# Designing a minibinder for a beetle fibroblast growth factor

The target is a fibroblast growth factor, or possibly one domain of it, from the beetle group Cucujiformia.

Target sequence: MNNPFGNKYKLYSETGYNLTIRNDGTILGTKDDFDPDVNLQILQGDEVGHVRIQGVSTNLFVCFNKNGKLYGEADKNKFGTIFEESFAGSYTSYRSVAYPDWYLGIKKSGLTKRGPKTLWGTRSTKFLPRRWQLE

Starting binder, a helical protein of 68 residues: MRKGMSLEEILEELAKEYDIDIDKLEMAFRFLYYKGNSPKMRKQLLKAFPEVYEEIEKVVEELKEVEQ

The two are predicted to dock like this:
């Protein structure tokens, strides 16, 4: 069953940044809510709670590679594009299905956190989904 | 369901009534709607939103009844 609020979200980290996916594949946090690269769609995967996170402006998917680096991936079928979305206090966290100990994270600096350095429950791995929809 | 209000309108009204960030309330609703069978999830939601939890639960149940 689809999310009754649609799938268009910004992911605002507890460290104060919107998750941003640039056209060159760089992922980082930015503070400008009007930057088109912060506008995401969160697509349901094969199982409830599994999602892919896609930048609408770039069509790139948030992906972990095997070295723990987050990057924007064009191939939605790449193993590292699938995340488990879970509740973390009053926020959400995104655990990599491909690399089950790694979480999507944005550091206080605005740079992404390498997967092996992430820990569930820390500020850098907590996000608040905020709906976006032009009009 | 409250007098023909949309789900979004109901949650906006609850958010105002309980002084809760609408984005957090929508997130809580979504998790209860899709993962409400998990006792761990329910405990976490109640801990995070103790005052509004029962209202969210009612809205979820009403929505699921209409969908039948």
């Amino acid at each position: 069953m689809n999310n009754p609020f649609g799938n268009k979200y910004k992911l605002y980290s507890e460290t104060g940044y919107n998750l941003t996916i640039r056209n060159d594949g760089t992922i980082l946090g930015t503070k400008d809510d009007f930057d088109p690269d912060v506008n995401l769609q969160i697509l349901q995967g094969d199982e409830v709670g599994h999602v892919r996170i896609q930048g609408v402006s770039t069509n790139l998917f948030v992906c972990f590679n095997k070295n723990g680096k987050l990057y924007g991936e064009a191939d939605k079928n790449k193993f590292g594009t699938i995340f488990e979305e879970s509740f973390a206090g009053s926020y959400t966290s995104y655990r990599s299905v491909a690399y089950p100990d790694w979480y999507l994270g944005i550091k206080k600096s605005g740079l992404t956190k390498r997967g092996p350095k992430t820990l569930w429950g820390t500020r850098s791995t907590k996000f608040l989904p905020r709906r976006w929809q032009l009009e | 369901m409250r007098k023909g209000m949309s789900l979004e309108e109901i949650l906006e009204e609850l958010a105002k009534e309980y002084d809760i960030d609408i984005d957090k309330l929508e997130m809580a609703f979504r998790f209860l709607y899709y993962k409400g069978n998990s006792p761990k999830m329910r405990k976490q939601l109640l801990k995070a939103f103790p005052e509004v939890y029962e209202e969210i639960e009612k809205v979820v149940e009403e929505l699921k009844e209409v969908e039948q």

The site spans the target's N-terminal loop, around Phe5, and a surface made mostly of strands, including Glu85 to Thr92 and Leu128 to Arg131. The binder lays its second helix across it, flanked by the first and third. All structures and binding effects here are computed from models, and none is measured. Each trial alters the best design so far, called the template.

1. Problem: True or false: relative to the template, leucine in place of Phe31 would favor binding. Solution: False; it is predicted to disfavor binding. From the second helix, Phe31 rests against target Glu85, Ser86, Phe87 and Thr92. The variant cannot be placed reliably, but leucine may cover this patch less well than a flat ring.

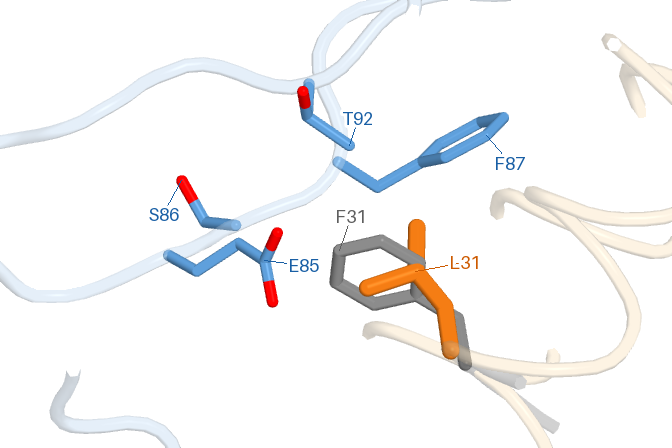
Leucine (orange) in place of binder Phe31 (gray), with target Glu85, Ser86, Phe87 and Thr92 (blue). Only one of the repeated predictions is pictured each time, with dashes for its possible hydrogen bonds; the text follows the consensus of the predictions, so the two can differ.

2. Problem: Is tyrosine in place of Arg30, with lysine for Met41 and methionine for Leu45, an upgrade? Solution: No, a large predicted downgrade. In the template, second-helix Arg30 forms a salt bridge with target Glu85, while third-helix Met41 and Leu45 touch target Phe87. Losing the bridge could be costly, but the new pose is uncertain and no change is isolated.

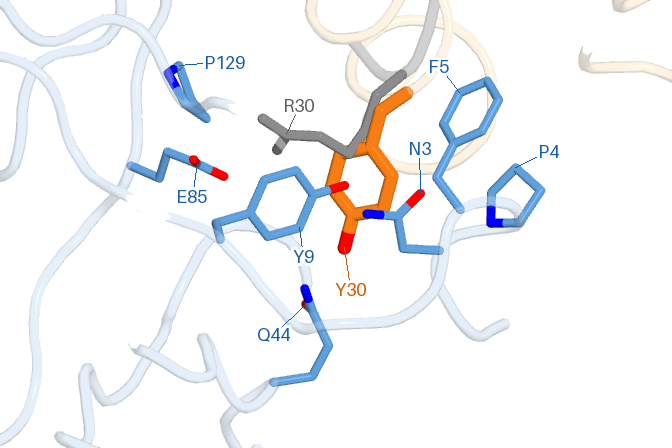
Tyrosine in place of binder Arg30, overlaid on the template's pose near target Asn3, Phe5, Tyr9 and Glu85.

3. Problem: Is methionine in place of Leu11, with glutamate for Leu45 and leucine for Phe49, deleterious to binding? Solution: Yes, strongly so in the prediction. Binder Leu11 meets target Phe5, while Leu45 and the loop residue Phe49 sit against target Phe87. No dependable pose emerges, though a charge beside that nonpolar ring is a plausible cause.

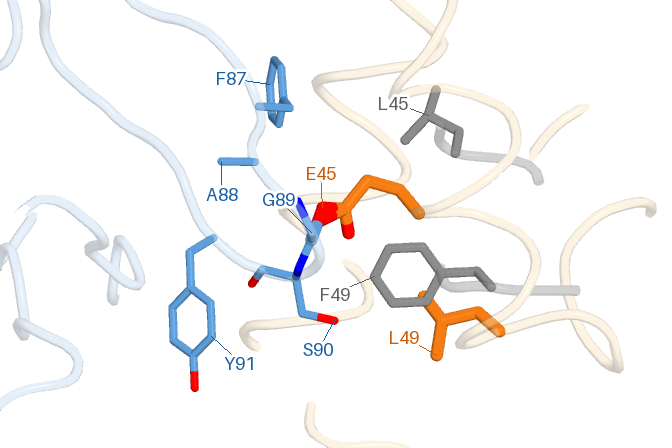
Glutamate and leucine in place of binder Leu45 and Phe49, with target Phe87 through Tyr91.

4. Problem: Is binding preserved, improved or reduced with glutamine in place of Phe29? Solution: Predicted binding is reduced. This second-helix ring leans on target Phe5. Glutamine's contacts are unresolved, but a polar amide is probably a poorer partner for that hydrophobic side chain.

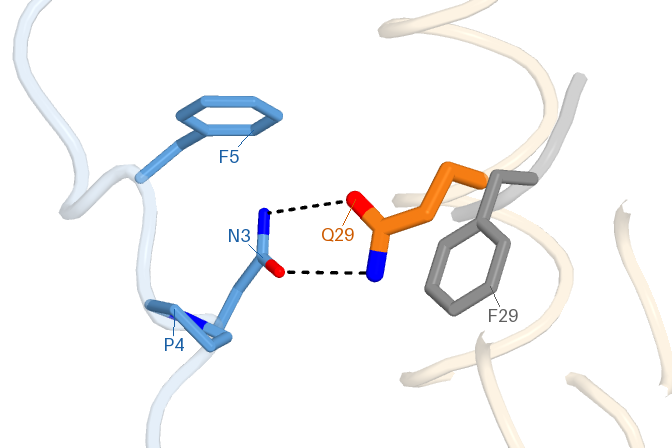
Glutamine in place of binder Phe29, with target Asn3, Pro4 and Phe5.

5. Problem: Does the variant with lysine in place of Leu11 retain less affinity than the template? Solution: No, its predicted affinity is about the same, and the template stays. This first-helix position trades contact with target Phe5 for a positive charge near target Arg131. Binder Arg30 and Tyr33 now reach Phe5, perhaps offsetting the repulsion and other lost contacts.

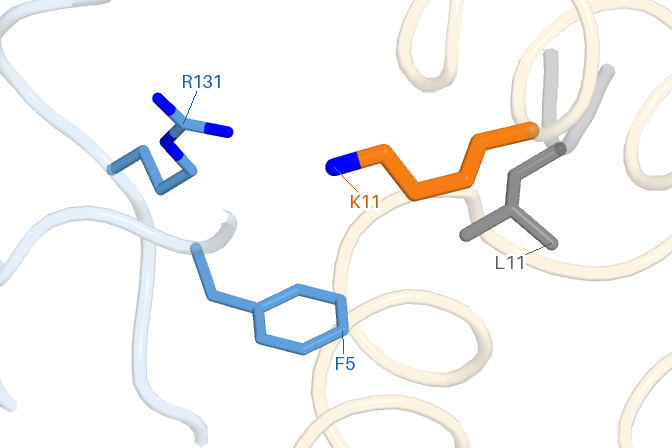
Lysine in place of binder Leu11, with target Phe5 and Arg131.

6. Problem: True or false: tryptophan in place of Phe31 would favor binding. Solution: False; modelled binding is weaker than the template's. The side chain stays aromatic, but its double ring may be too bulky for the patch by target Phe87 and Thr92. There is no trustworthy pose to confirm this.

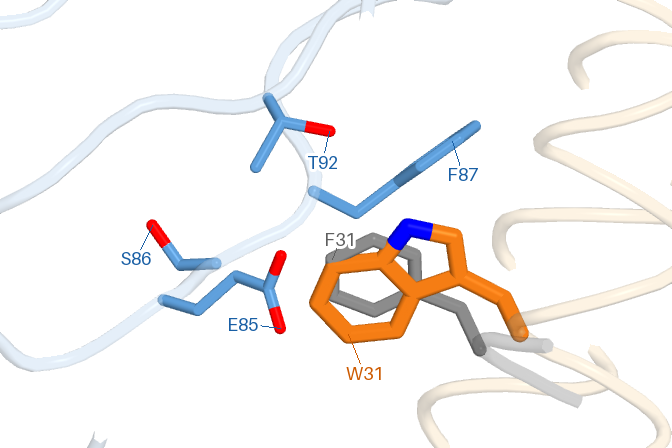
Tryptophan in place of binder Phe31, with target Glu85, Ser86, Phe87 and Thr92.

7. Problem: Is asparagine in place of Asp23, with histidine for Lys35 and leucine for Phe49, an upgrade? Solution: No, a predicted downgrade. On the second helix, Asp23 lies against target Leu128 and Arg130, and Lys35 hydrogen-bonds to the backbone of target Glu85. Phe49 covers target Phe87 and Ser90. Removing a negative charge beside arginine may hurt, but with the pose unsettled, any of the changes could be responsible.

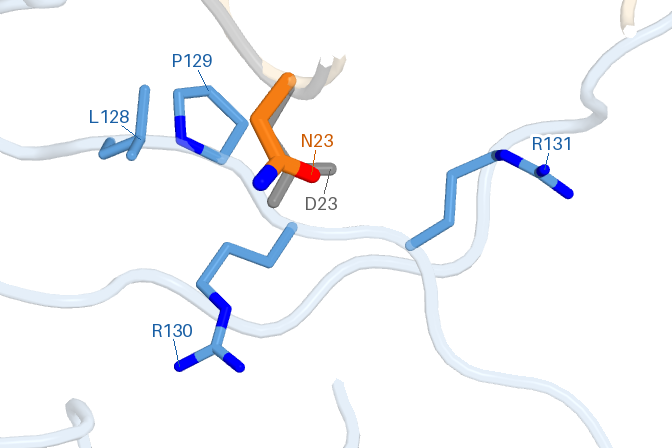
Asparagine in place of binder Asp23, with target Leu128 through Arg131.

8. Problem: Is threonine in place of Asp21 deleterious to binding? Solution: Yes, it is predicted to be deleterious. This binder loop residue only grazes target Leu128, and the variant has no reliable placement, so the contacts do not explain the loss.

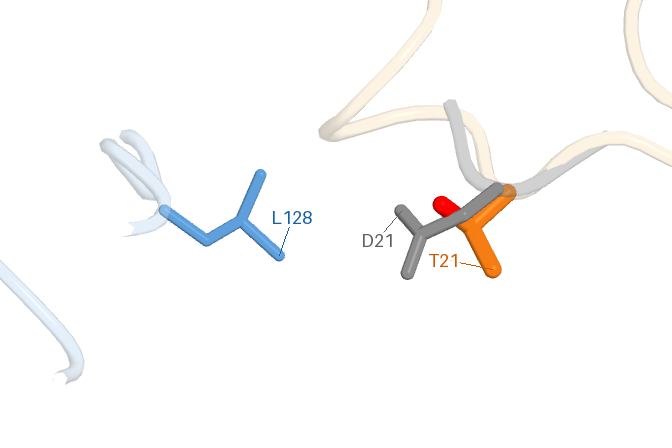
Threonine in place of binder Asp21, with target Leu128.

9. Problem: Is binding preserved, improved or reduced with tyrosine in place of Phe31? Solution: Reduced, by prediction. Tyrosine adds only a hydroxyl to the ring facing target Ser86 and Phe87, yet the pose becomes uncertain. Taken with leucine and tryptophan, this suggests a patch that suits phenylalanine's particular shape and nonpolar edge.

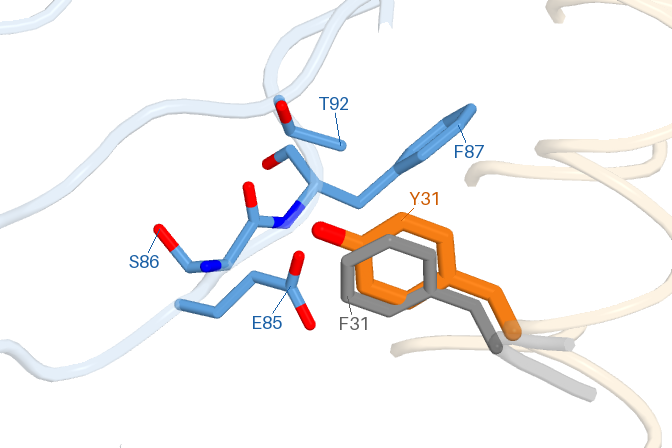
Tyrosine in place of binder Phe31, with target Glu85, Ser86, Phe87 and Thr92.

10. Problem: Does the variant with arginine in place of Tyr33 retain less affinity? Solution: No, computed affinity is about level, so the template stands. Tyrosine on the second helix rests on target Met1, which arginine merely brushes. That contact at the chain's tip seems to contribute little.

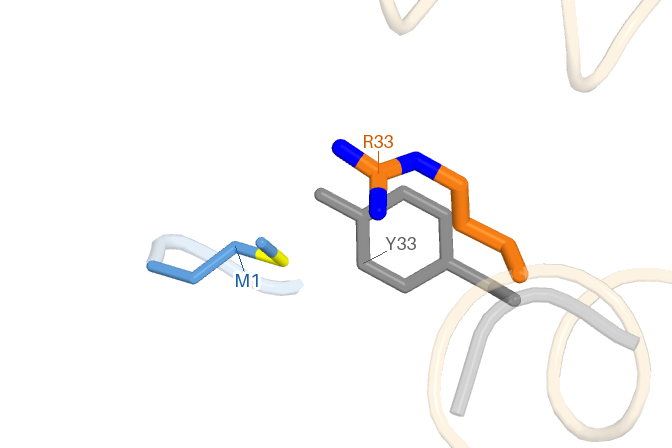
Arginine in place of binder Tyr33, with target Met1.

11. Problem: True or false: glutamate in place of Asp23, with serine for Phe31 and glutamate for Met41, would favor binding. Solution: False; predicted binding falls sharply. The binder gives up nonpolar side chains that touch target Phe87 and lengthens the acid beside target Arg130. Earlier trials make losing Phe31 a suspect, but the new contacts are unknown and the effects cannot be separated.

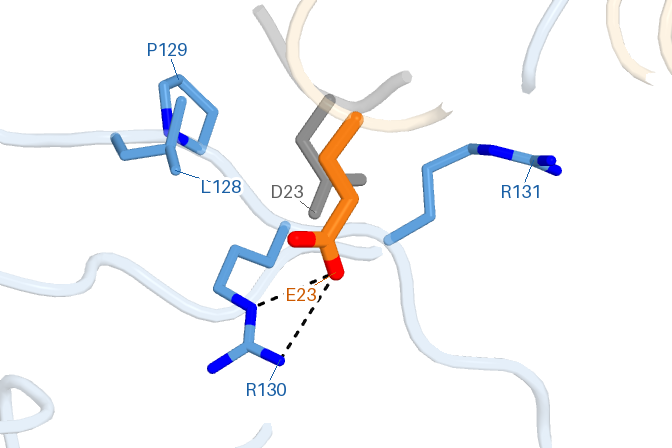
Glutamate in place of binder Asp23, with target Leu128 through Arg131.

12. Problem: Is leucine in place of Lys24 an upgrade? Solution: No, a steep predicted downgrade. This second-helix lysine runs along target Ser90, Tyr91 and Leu128 and hydrogen-bonds to Ser90. Leucine yields no convincing pose, perhaps for lack of lysine's reach or charge. The hydrogen bond alone is an unlikely explanation, since it disappears in trial 5 without an overall penalty.

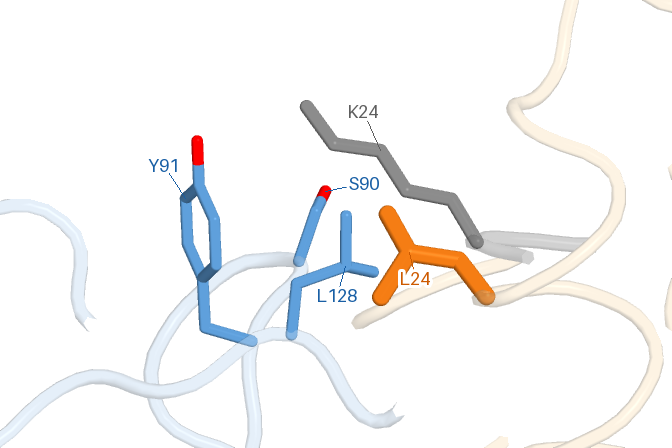
Leucine in place of binder Lys24, with target Ser90, Tyr91 and Leu128.

13. Problem: Is valine in place of Glu8 deleterious to binding? Solution: No; it is predicted to be advantageous, and the variant becomes the template. The first-helix glutamate forms a salt bridge with target Arg131, whereas valine nestles against both that arginine and target Phe5. Nonpolar packing may be worth more here, especially as binder Glu26 already pairs with Arg131.

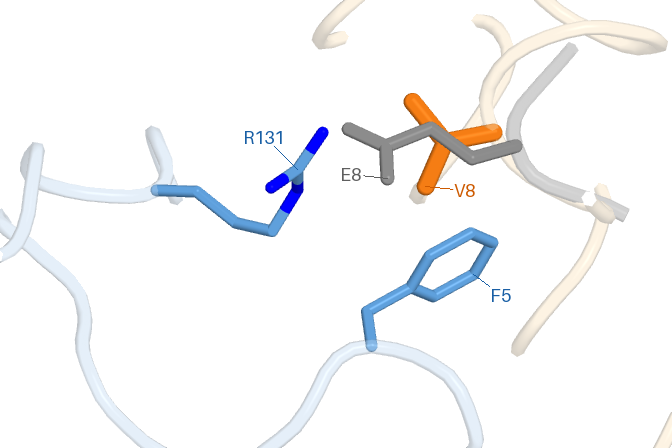
Valine in place of binder Glu8, with target Phe5 and Arg131.

14. Problem: Is binding preserved, improved or reduced with leucine in place of Phe29? Solution: Predicted binding improves, and Leu29 joins Val8 in the template. Leucine keeps the contact with target Phe5. Nearby, binder Glu26 gains a hydrogen bond to target Tyr9, and binder Arg30 meets Phe5 as Val8 and Leu11 lose touch with it. Given glutamine's result, the position seems to need a hydrophobic group, and a smaller one may let the helix settle better.

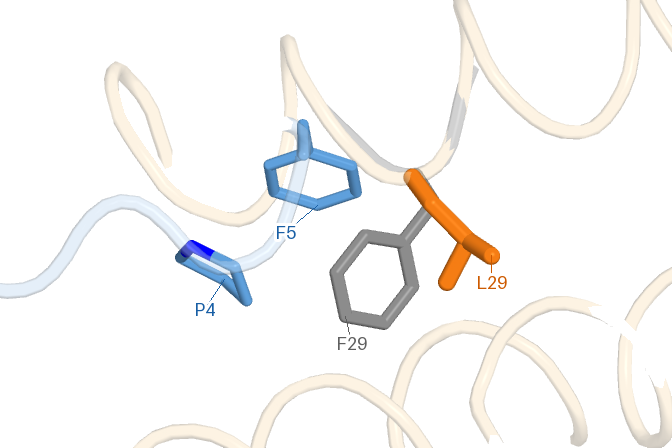
Leucine in place of binder Phe29, with target Pro4 and Phe5.

15. Problem: Does the variant with leucine in place of Tyr34 retain less affinity? Solution: No, it is expected to retain about the same, and the template is kept. In this template, second-helix Tyr34 hydrogen-bonds to target Asn3 and touches target Phe5; leucine simply rests against Asn3. New contacts elsewhere with target Tyr9 and Val48 may balance the departure of binder Ala48 and Phe49 from target Phe87.

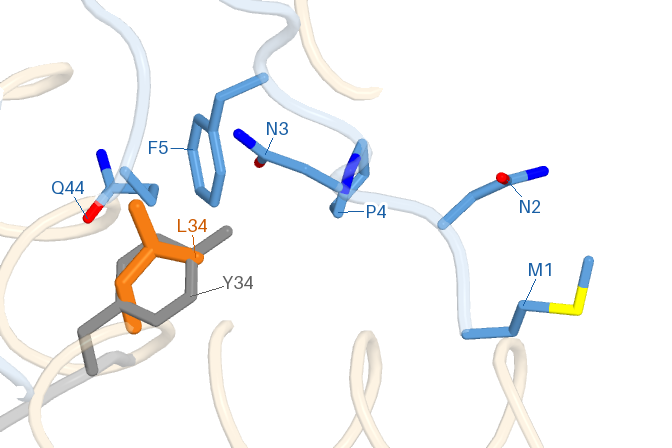
Leucine in place of binder Tyr34, with target Met1 through Phe5 and Gln44.

16. Problem: True or false: leucine in place of Tyr34, with tyrosine for Lys35 and lysine for Met41, would favor binding. Solution: True, by prediction, and all three are carried forward. Leu34 again touches target Asn3. Where Lys35 bonds only to the backbone of target Glu85, Tyr35 hydrogen-bonds to target Gln44 and Glu85 and covers target Val48 and Gly49. Lys41 trades methionine's contact with target Phe87 for a bond to the Glu85 backbone and a salt bridge with target Glu84, which binder Lys40 also engages. Leu34 alone is neutral, so the gain probably involves one or both of the other changes.

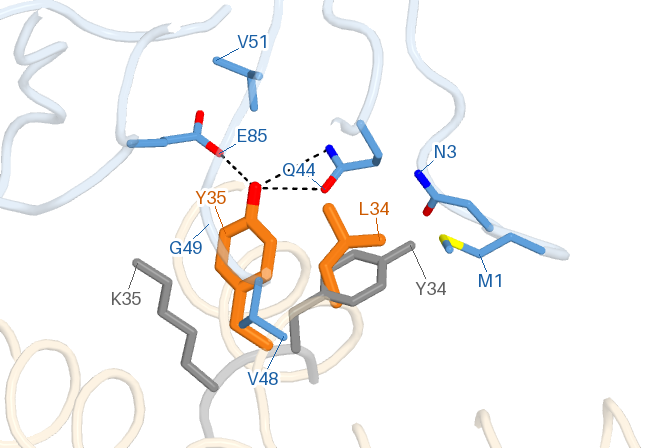
Tyrosine and leucine in place of binder Lys35 and Tyr34, with target Asn3, Gln44, Val48, Gly49 and Glu85.

The best design comes from trial 16 and carries Val8, Leu29, Leu34, Tyr35 and Lys41. It is predicted to bind far better than the start, with a confidently modelled interface.

Final sequence: MRKGMSLVEILEELAKEYDIDIDKLEMALRFLYLYGNSPKKRKQLLKAFPEVYEEIEKVVEELKEVEQ

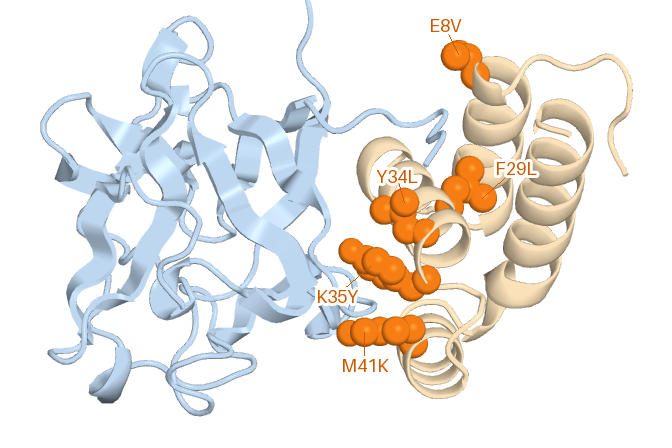
The final complex, with the target in pale blue, the binder in pale orange and side chains that differ from the start as orange spheres.

The predictions favor a binder whose second helix carries the interface: phenylalanine at 31 against target Ser86 and Phe87, lysine at 24 along target Ser90 and Tyr91, and leucine at 29 on target Phe5. On the first helix, they prefer valine to glutamate at 8.

The favored design also matches charges, pairing binder Asp23, Glu26 and Arg30 with target Arg130, Arg131 and Glu85 respectively, though no trial isolates these pairs. Binder Leu45, Ala48 and Phe49 give target Phe87 nonpolar cover. Leucine at 34, tyrosine at 35 reaching target Gln44 and lysine at 41 facing target Glu84 are favored as a set.

The predictions argue against resizing or hydroxylating binder Phe31, and against leucine at 24, glutamine at 29 or threonine at 21. More tentatively, since the evidence comes from combined changes, they disfavor acidic side chains beside target Phe87.